# Side-chain changes in an antibody Fv against a bacterial ABM domain-containing protein

The target is a bacterial ABM domain-containing protein: MTSALIARYHVVPGNAARVEDALRAMAERVKADEPACLIYNANVDPDNENLYCLYEVYTDEDAVAAHRETPHFKEFIESIIVPVLEKRERELYRQVIG

The starting Fv, numbered sequentially along each chain: VH: QVQLVQSGAEVKKPGASVKVSCKASGYNFTAFDINWMRQAPGQGLEWMGWINTFSGDTTYADKFQGRVTFTLDTSISTAYMELSRLRSDDTAVYYCARELKFFDGYLDYWGQGTLVTVSS VL: DVVMTQSPLSLPVTLGQPASISCRSSQSLRKPNRDIELHWYLQKPGQSPQLLIYLAEQRASGVPDRFSGSGSGTDFTLKISRVEAEDVGVYYCMQSSNEPFTFGQGTKLEIK

Modelled complex:
Amino acid sequence: MTSALIARYHVVPGNAARVEDALRAMAERVKADEPACLIYNANVDPDNENLYCLYEVYTDEDAVAAHRETPHFKEFIESIIVPVLEKRERELYRQVIG
Amino acid sequence: QVQLVQSGAEVKKPGASVKVSCKASGYNFTAFDINWMRQAPGQGLEWMGWINTFSGDTTYADKFQGRVTFTLDTSISTAYMELSRLRSDDTAVYYCARELKFFDGYLDYWGQGTLVTVSS
Amino acid sequence: DVVMTQSPLSLPVTLGQPASISCRSSQSLRKPNRDIELHWYLQKPGQSPQLLIYLAEQRASGVPDRFSGSGSGTDFTLKISRVEAEDVGVYYCMQSSNEPFTFGQGTKLEIK
Repeated sequence: MTSALIARYHVVPGNAARVEDALRAMAERVKADEPACLIYNANVDPDNENLYCLYEVYTDEDAVAAHRETPHFKEFIESIIVPVLEKRERELYRQVIG
Repeated sequence: QVQLVQSGAEVKKPGASVKVSCKASGYNFTAFDINWMRQAPGQGLEWMGWINTFSGDTTYADKFQGRVTFTLDTSISTAYMELSRLRSDDTAVYYCARELKFFDGYLDYWGQGTLVTVSS
Repeated sequence: DVVMTQSPLSLPVTLGQPASISCRSSQSLRKPNRDIELHWYLQKPGQSPQLLIYLAEQRASGVPDRFSGSGSGTDFTLKISRVEAEDVGVYYCMQSSNEPFTFGQGTKLEIK
């Protein structure tokens, strides 16, 4: 069942460049190594430079779980981004039209 | 190669205190909070609380408030749980487990457990 | 506190047959962001608990696809499509939607 994930990263002020660099490297690895991730877009709020929005689409729920276990998730999300977040919000949807 | 290695088993008398260590390796220690659970012999799991590995902020389950203290030594990636004024019904295996910050409260890796026996 | 109630507490199963474990919460675990913070752990004999299922339905890494989770609101189910000998142990549900985090009583799965 195709899943769409929206995540919002509230970055500690002063860390946006570091987070964006990590997200760029992360996205390259996702596109290279996770064929079940159909879309991986990182967006920034035009009125809040510290608010990033991730839009992700996966072929199924197993792919969502597998994403969290990848070496690049550990390298970039876990080790670099999470320590400089104030807050994270997440929503998961079943894709019905895509 | 994520590991949480706990200190060895302890035997204590009623009224004493115990301090259990939980040493983390194979990951960025401050990206994960440490939760503590216990399991009395032949019984289920009970959550004791957690500590924020960046700030040191703690939350204790009400049952343990006033008797338990969570601390950290981040220089050696280690969390500690100290339980004071021990009673015989504190006999249990004590577990630490990690929780990725901001990622929905599941405990993906657990320590091996530390048996604490309280006997007179 | 949110009370988690498991059923059955003892589950003898024939090898190769399906098994189903129920978990009920005393209040809804559904969040406005659609996350359902209901997780399943297996404690094999003599071992620490290990994560099987998180967020009601997501398999943890290395967990065979014969394990599945489902449910929403207050009623959750863990299913094993074909029980194997290595599945023996005690299964716990846990909610992390509200503090304190609370576990079900456990379901002891045995091969009969």

Every structure and binding outcome described here is computed rather than measured.

## The heavy-chain loops

The first step is VH F103W, in CDR-H3, and predicted affinity rises. Phe103 lies against target Phe73, Ile77, Val82 and Arg88. Tryptophan keeps these neighbours and also reaches target Tyr9 and Arg68, so its larger ring probably fills this partly hydrophobic site more completely. The variant becomes the working design, the one on which the next change is made and judged.

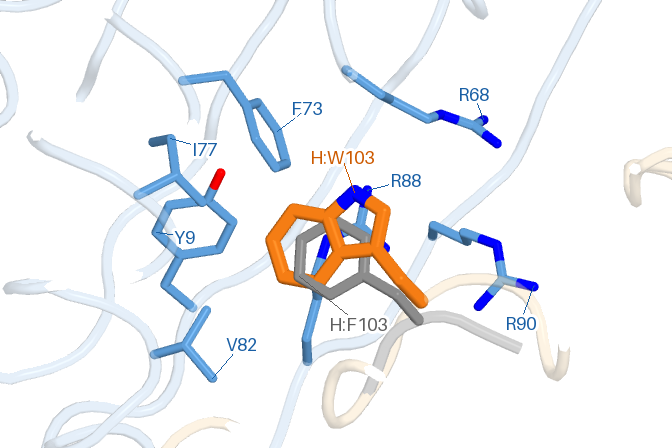
VH F103W, with the old side chain in gray, the new one in orange, and target residues including Tyr9, Arg68, Phe73 and Ile77 in blue. These views use one predicted model apiece and draw its polar contacts as dashes; the discussion ignores those that don't recur across predictions.

With VH N28V, in CDR-H1, the Fv is predicted to bind more tightly. Asn28 hydrogen-bonds to the backbone of target Ser79. Valine gives up that bond and rests against target Ser79 and Pro83. Water can readily replace an exposed hydrogen bond, which may be why nonpolar contact is worth more here. Val28 is kept.

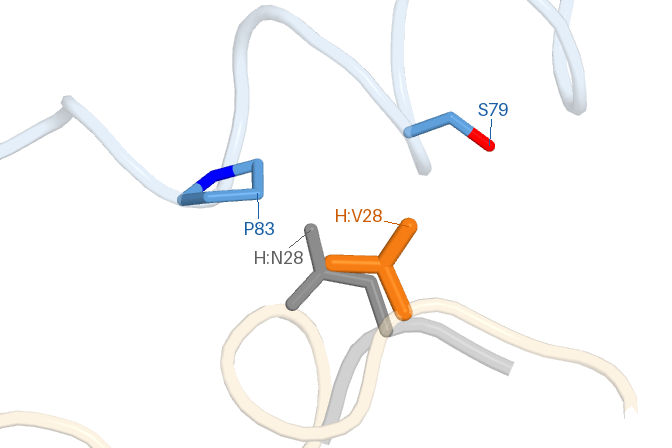
VH N28V beside target Ser79 and Pro83.

Back in CDR-H3, VH F102W is predicted to bind worse. Phe102 lies along target Leu85, Glu86, Lys87 and Arg88, and its backbone hydrogen-bonds to Arg88. Tryptophan makes the same contacts, so they do not explain the loss. The working design retains phenylalanine.

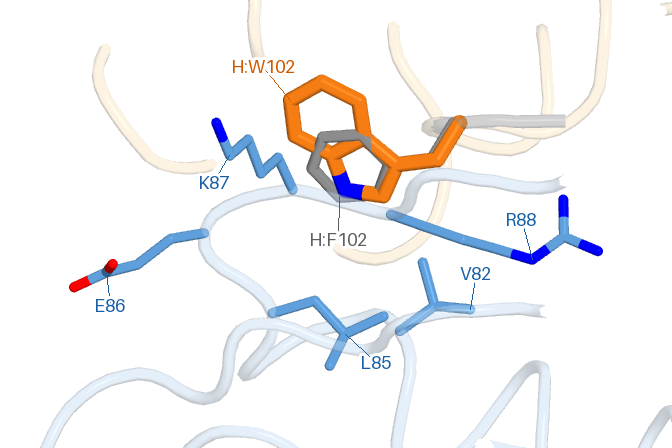
VH F102W with target Val82 and Leu85 through Arg88.

The next step pairs VH L100K with VL R34F, and predicted affinity falls sharply. VH Leu100 sits against target Arg68, Phe73, Glu78 and Val82, while VL Arg34 has no consistent partner. The variant cannot be placed reliably on the target, so its contacts are unknown. A charge beside hydrophobic residues could be costly, but this step cannot separate the changes. Neither is kept.

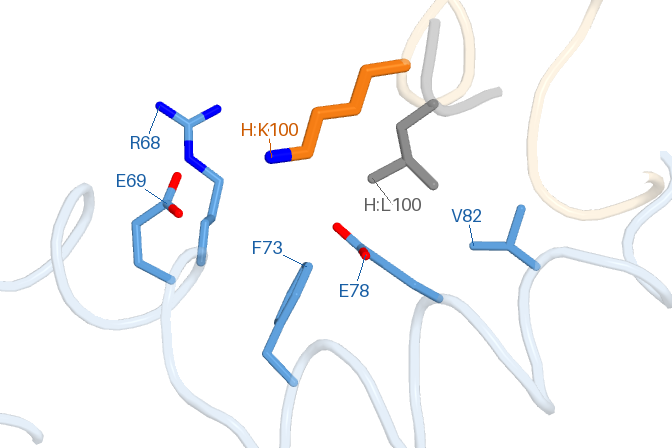
VH L100K among target Arg68, Glu69, Phe73, Glu78 and Val82.

VH F102V is predicted to bind far more weakly, and again no dependable model of the complex emerges. Valine is hydrophobic but short and branched near the backbone, and it probably cannot cover target Leu85 through Arg88 as the phenyl ring does. Phe102 stays.

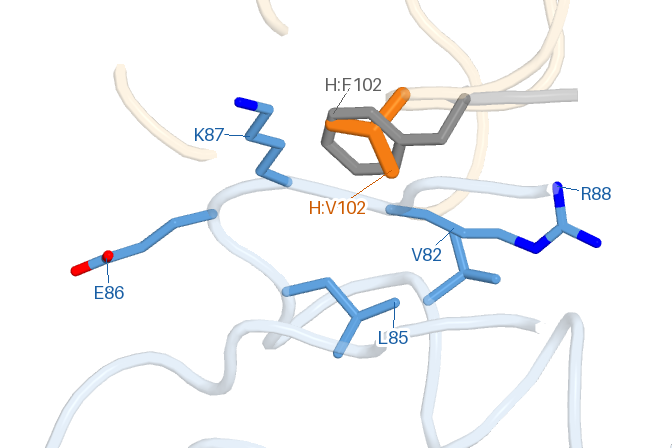
VH F102V alongside target Val82 and Leu85 through Arg88.

## Light-chain contacts and nearby heavy-chain positions

For VL D35F, in CDR-L1, the predicted effect is positive. Asp35 forms a salt bridge with target Arg90. Phenylalanine instead lies against that arginine and reaches target Val64 and Leu92. Covering these nonpolar side chains appears to outweigh the lost charge pair, and Phe35 joins the working design.

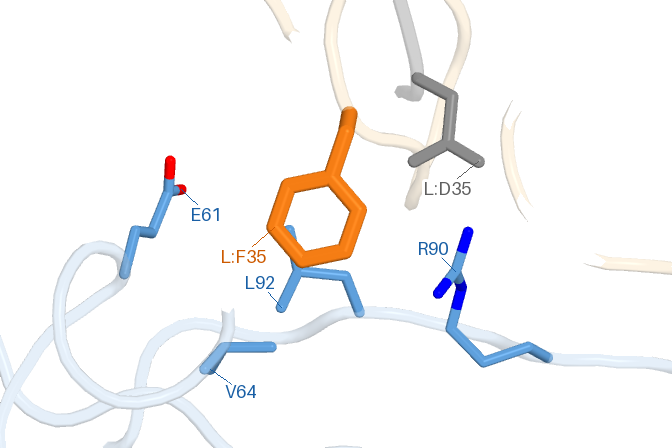
VL D35F with target Glu61, Val64, Arg90 and Leu92.

The combination VH L100I/VL F35D underperforms in silico by a wide margin. Where VH Leu100 touches target Phe73, Glu78 and Val82, isoleucine touches only Glu78. VL Asp35 recovers its salt bridge to target Arg90 but leaves Val64 and Leu92. Undoing the previous step presumably accounts for some of the drop, and isoleucine's different branching may add to it, though that change is not tested alone. Both are discarded.

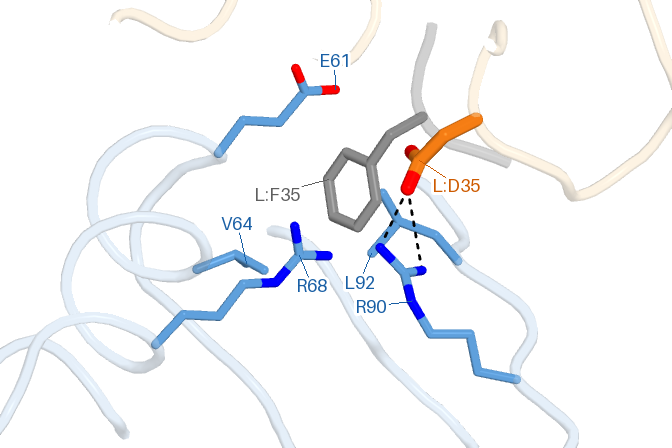
VL F35D near target Val64, Arg68, Arg90 and Leu92.

VH F54N/VL E57K is predicted to bind better. In CDR-H2, VH position 54 only grazes target Pro83 with either side chain. In CDR-L2, VL Glu57 has no stable contact, whereas lysine lies against target Glu61 and forms a salt bridge with it. VH Phe102 also gains contact with target Val82. The new charge pair is a plausible explanation, but neither change is isolated. Both are carried forward.

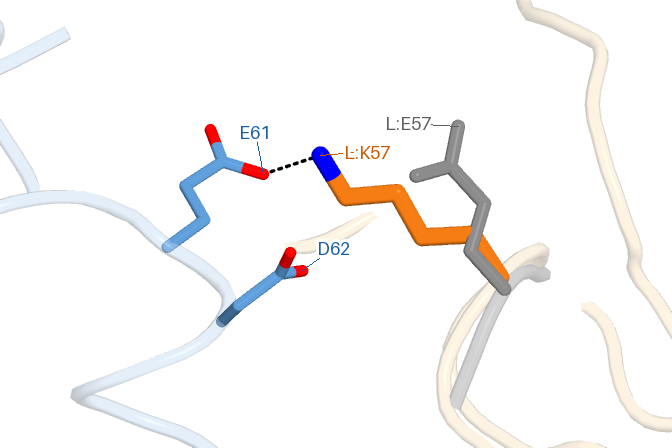
VL E57K next to target Glu61 and Asp62.

One position along, VL Q58Y leaves predicted affinity about the same. Glutamine and tyrosine each hydrogen-bond to target Asp62 and touch Ala65, and the ring also leans on Asp62. Meanwhile VL Lys57 gains a salt bridge to target Asp62 but loses its close packing with Glu61. These shifts may offset one another, and the working design keeps Gln58.

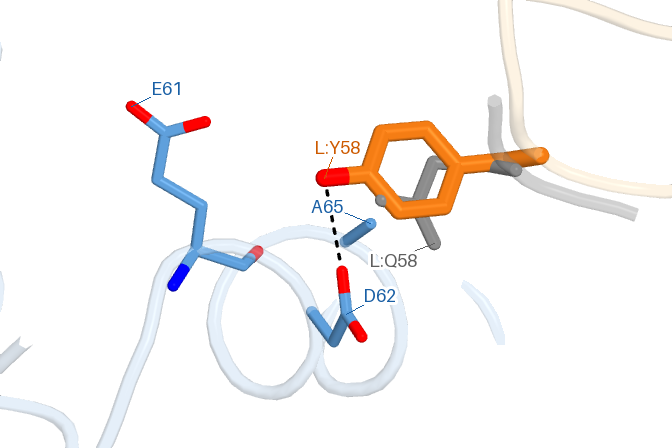
VL Q58Y with target Glu61, Asp62 and Ala65.

## CDR-H3 and the light-chain loops around it

VH L100K now comes on its own, and the predicted effect is strongly negative. Lysine forms salt bridges with target Glu69 and Glu78, but leucine's contacts with Phe73 and Val82 disappear. Elsewhere, VH Ala31 leaves target Val82, and VH Phe102 loses its backbone hydrogen bond to target Arg88. The charge pairs seem a poor exchange for hydrophobic packing that helps seat the loop. Leu100 remains.

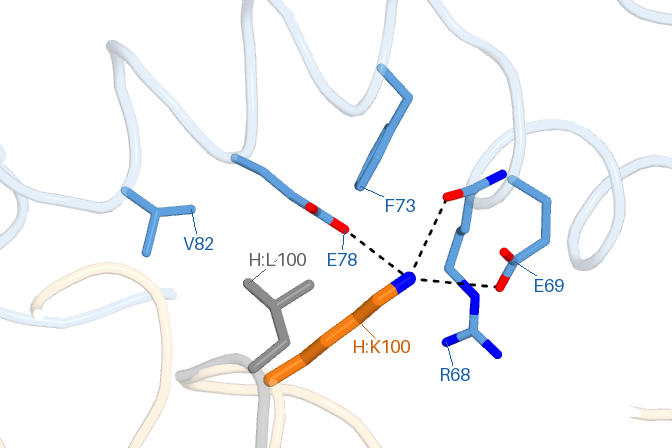
VH L100K with target Glu69, Phe73, Glu78 and Val82.

With VL N33M, in CDR-L1, predicted binding is essentially unchanged. Both residues touch target Glu91 and Tyr93 and form a backbone-to-backbone hydrogen bond with Leu92. Such a bond needs no particular side chain, which may explain the tolerance. The working design stays with Asn33.

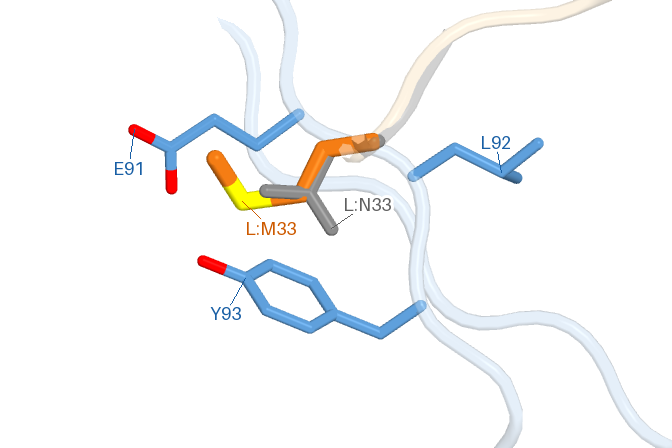
VL N33M beside target Glu91, Leu92 and Tyr93.

Predicted affinity falls with VH F102D/VL N33H. VH Asp102 retains the backbone hydrogen bond to target Arg88 and adds a side-chain bond to that residue's backbone, but loses the ring's contacts with Val82, Leu85, Glu86 and Lys87. Target Arg68 switches partners from VH Trp103 and Asp104 to VH Leu100 and Tyr106, and VL Lys57 no longer lies against target Glu61. VL His33 reproduces asparagine's contacts, so suspicion falls on the VH change, without proof. Neither is adopted.

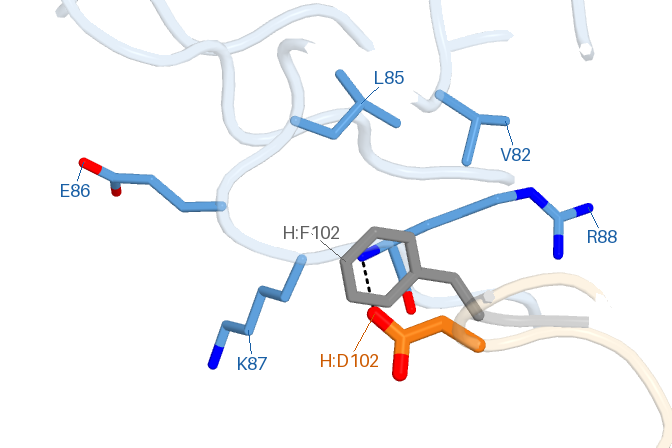
VH F102D with target Val82 and Leu85 through Arg88.

VH D104S/VL S61K is predicted to bind much worse. VH Asp104 forms salt bridges with target Arg68 and Arg90, while serine offers only a hydrogen bond to Arg90. VL position 61 just brushes target Glu69 before and after. VH Leu100 and Tyr106 pick up target Arg68, and VL Phe35 loses touch with target Glu61 and Val64. Removing the negative charge between the arginines is the likelier cause, although the pairing leaves this open. The working design is unchanged.

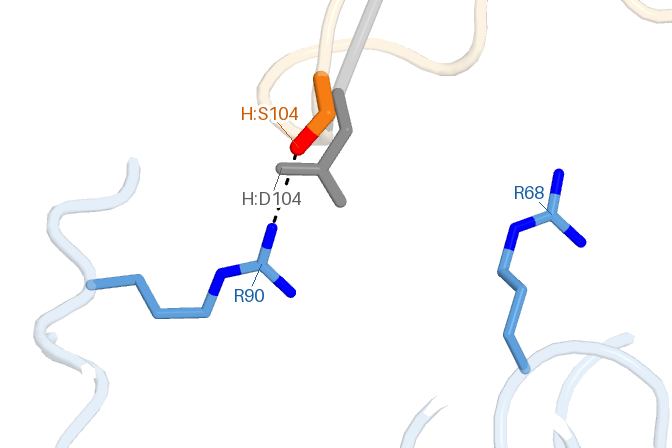
VH D104S with target Arg68 and Arg90.

With VH F102I/VL F35L, predicted affinity falls steeply. In the working design, VH Phe102 covers target Val82 and Leu85 through Arg88, and VL Phe35 meets target Glu61, Val64 and Leu92. Smaller aliphatic side chains may fit these surfaces less well, but the modelled complex is too uncertain to show new contacts, and the loss cannot be divided between the changes. Both rings are retained.

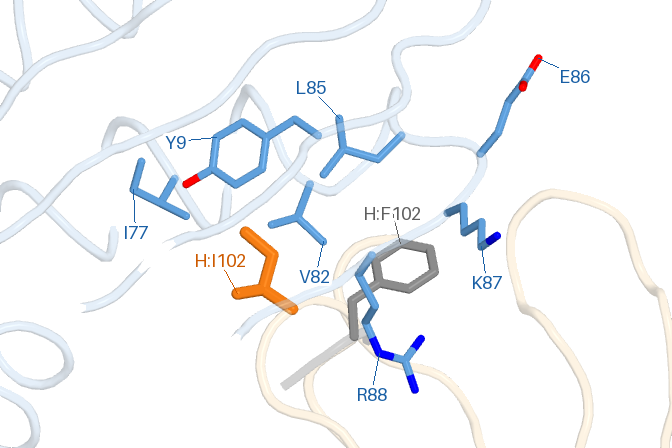
VH F102I with target Tyr9, Ile77, Val82 and Leu85 through Arg88.

VH F102G greatly underperforms in silico and is set aside. The broad contact made by phenylalanine shrinks to a faint touch on target Arg88, and the backbone hydrogen bond goes too. This suggests that the side chain both covers the target and helps hold the loop's backbone in position, which flexible glycine would do poorly.

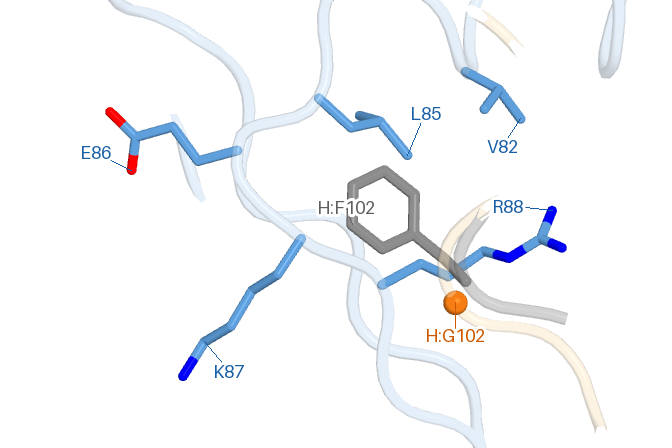
VH F102G beside target Val82 and Leu85 through Arg88.

## The whole interface

The best design overall carries VH N28V/F54N/F103W and VL D35F/E57K. It is predicted to bind far better than the starting Fv, and its interface is modelled with confidence.

Its sequence is: VH: QVQLVQSGAEVKKPGASVKVSCKASGYVFTAFDINWMRQAPGQGLEWMGWINTNSGDTTYADKFQGRVTFTLDTSISTAYMELSRLRSDDTAVYYCARELKFWDGYLDYWGQGTLVTVSS VL: DVVMTQSPLSLPVTLGQPASISCRSSQSLRKPNRFIELHWYLQKPGQSPQLLIYLAKQRASGVPDRFSGSGSGTDFTLKISRVEAEDVGVYYCMQSSNEPFTFGQGTKLEIK

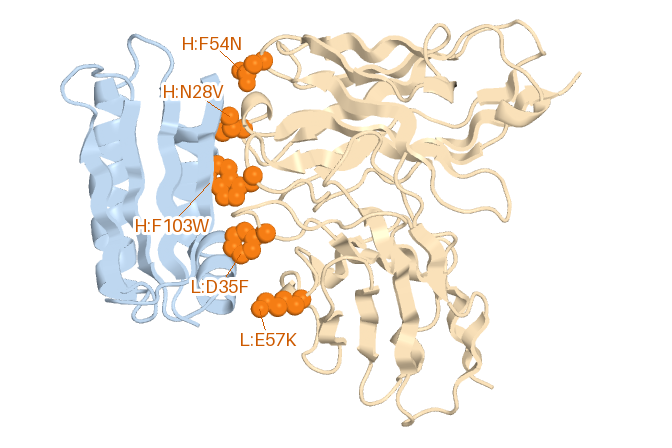
The final complex, with the target in pale blue, the Fv in pale orange and the side chains that differ from the start as orange spheres.

The predictions favor a hydrophobic CDR-H3 over target Phe73, Ile77 and Val82 and the stretch from Leu85 to Arg88. That means leucine at VH 100, phenylalanine at VH 102 and tryptophan at VH 103. Fit appears to matter more than bulk, since tryptophan helps at 103 and hurts at 102. Next to these, aspartate at VH 104 suits target Arg68 and Arg90.

Around this core, the models prefer valine at VH 28 near target Ser79 and phenylalanine at VL 35 against target Val64 and Leu92. Lysine at VL 57 complements target Glu61, though the evidence for it, as for VH Asp104, comes from paired changes. Methionine at VL 33 and tyrosine at VL 58 are tolerated without benefit.

The predictions argue against lysine at VH 100, against either shrinking or enlarging VH Phe102, and probably against neutralizing VH Asp104. At both VH 100 and VL 35, they disfavor trading hydrophobic contact for a salt bridge.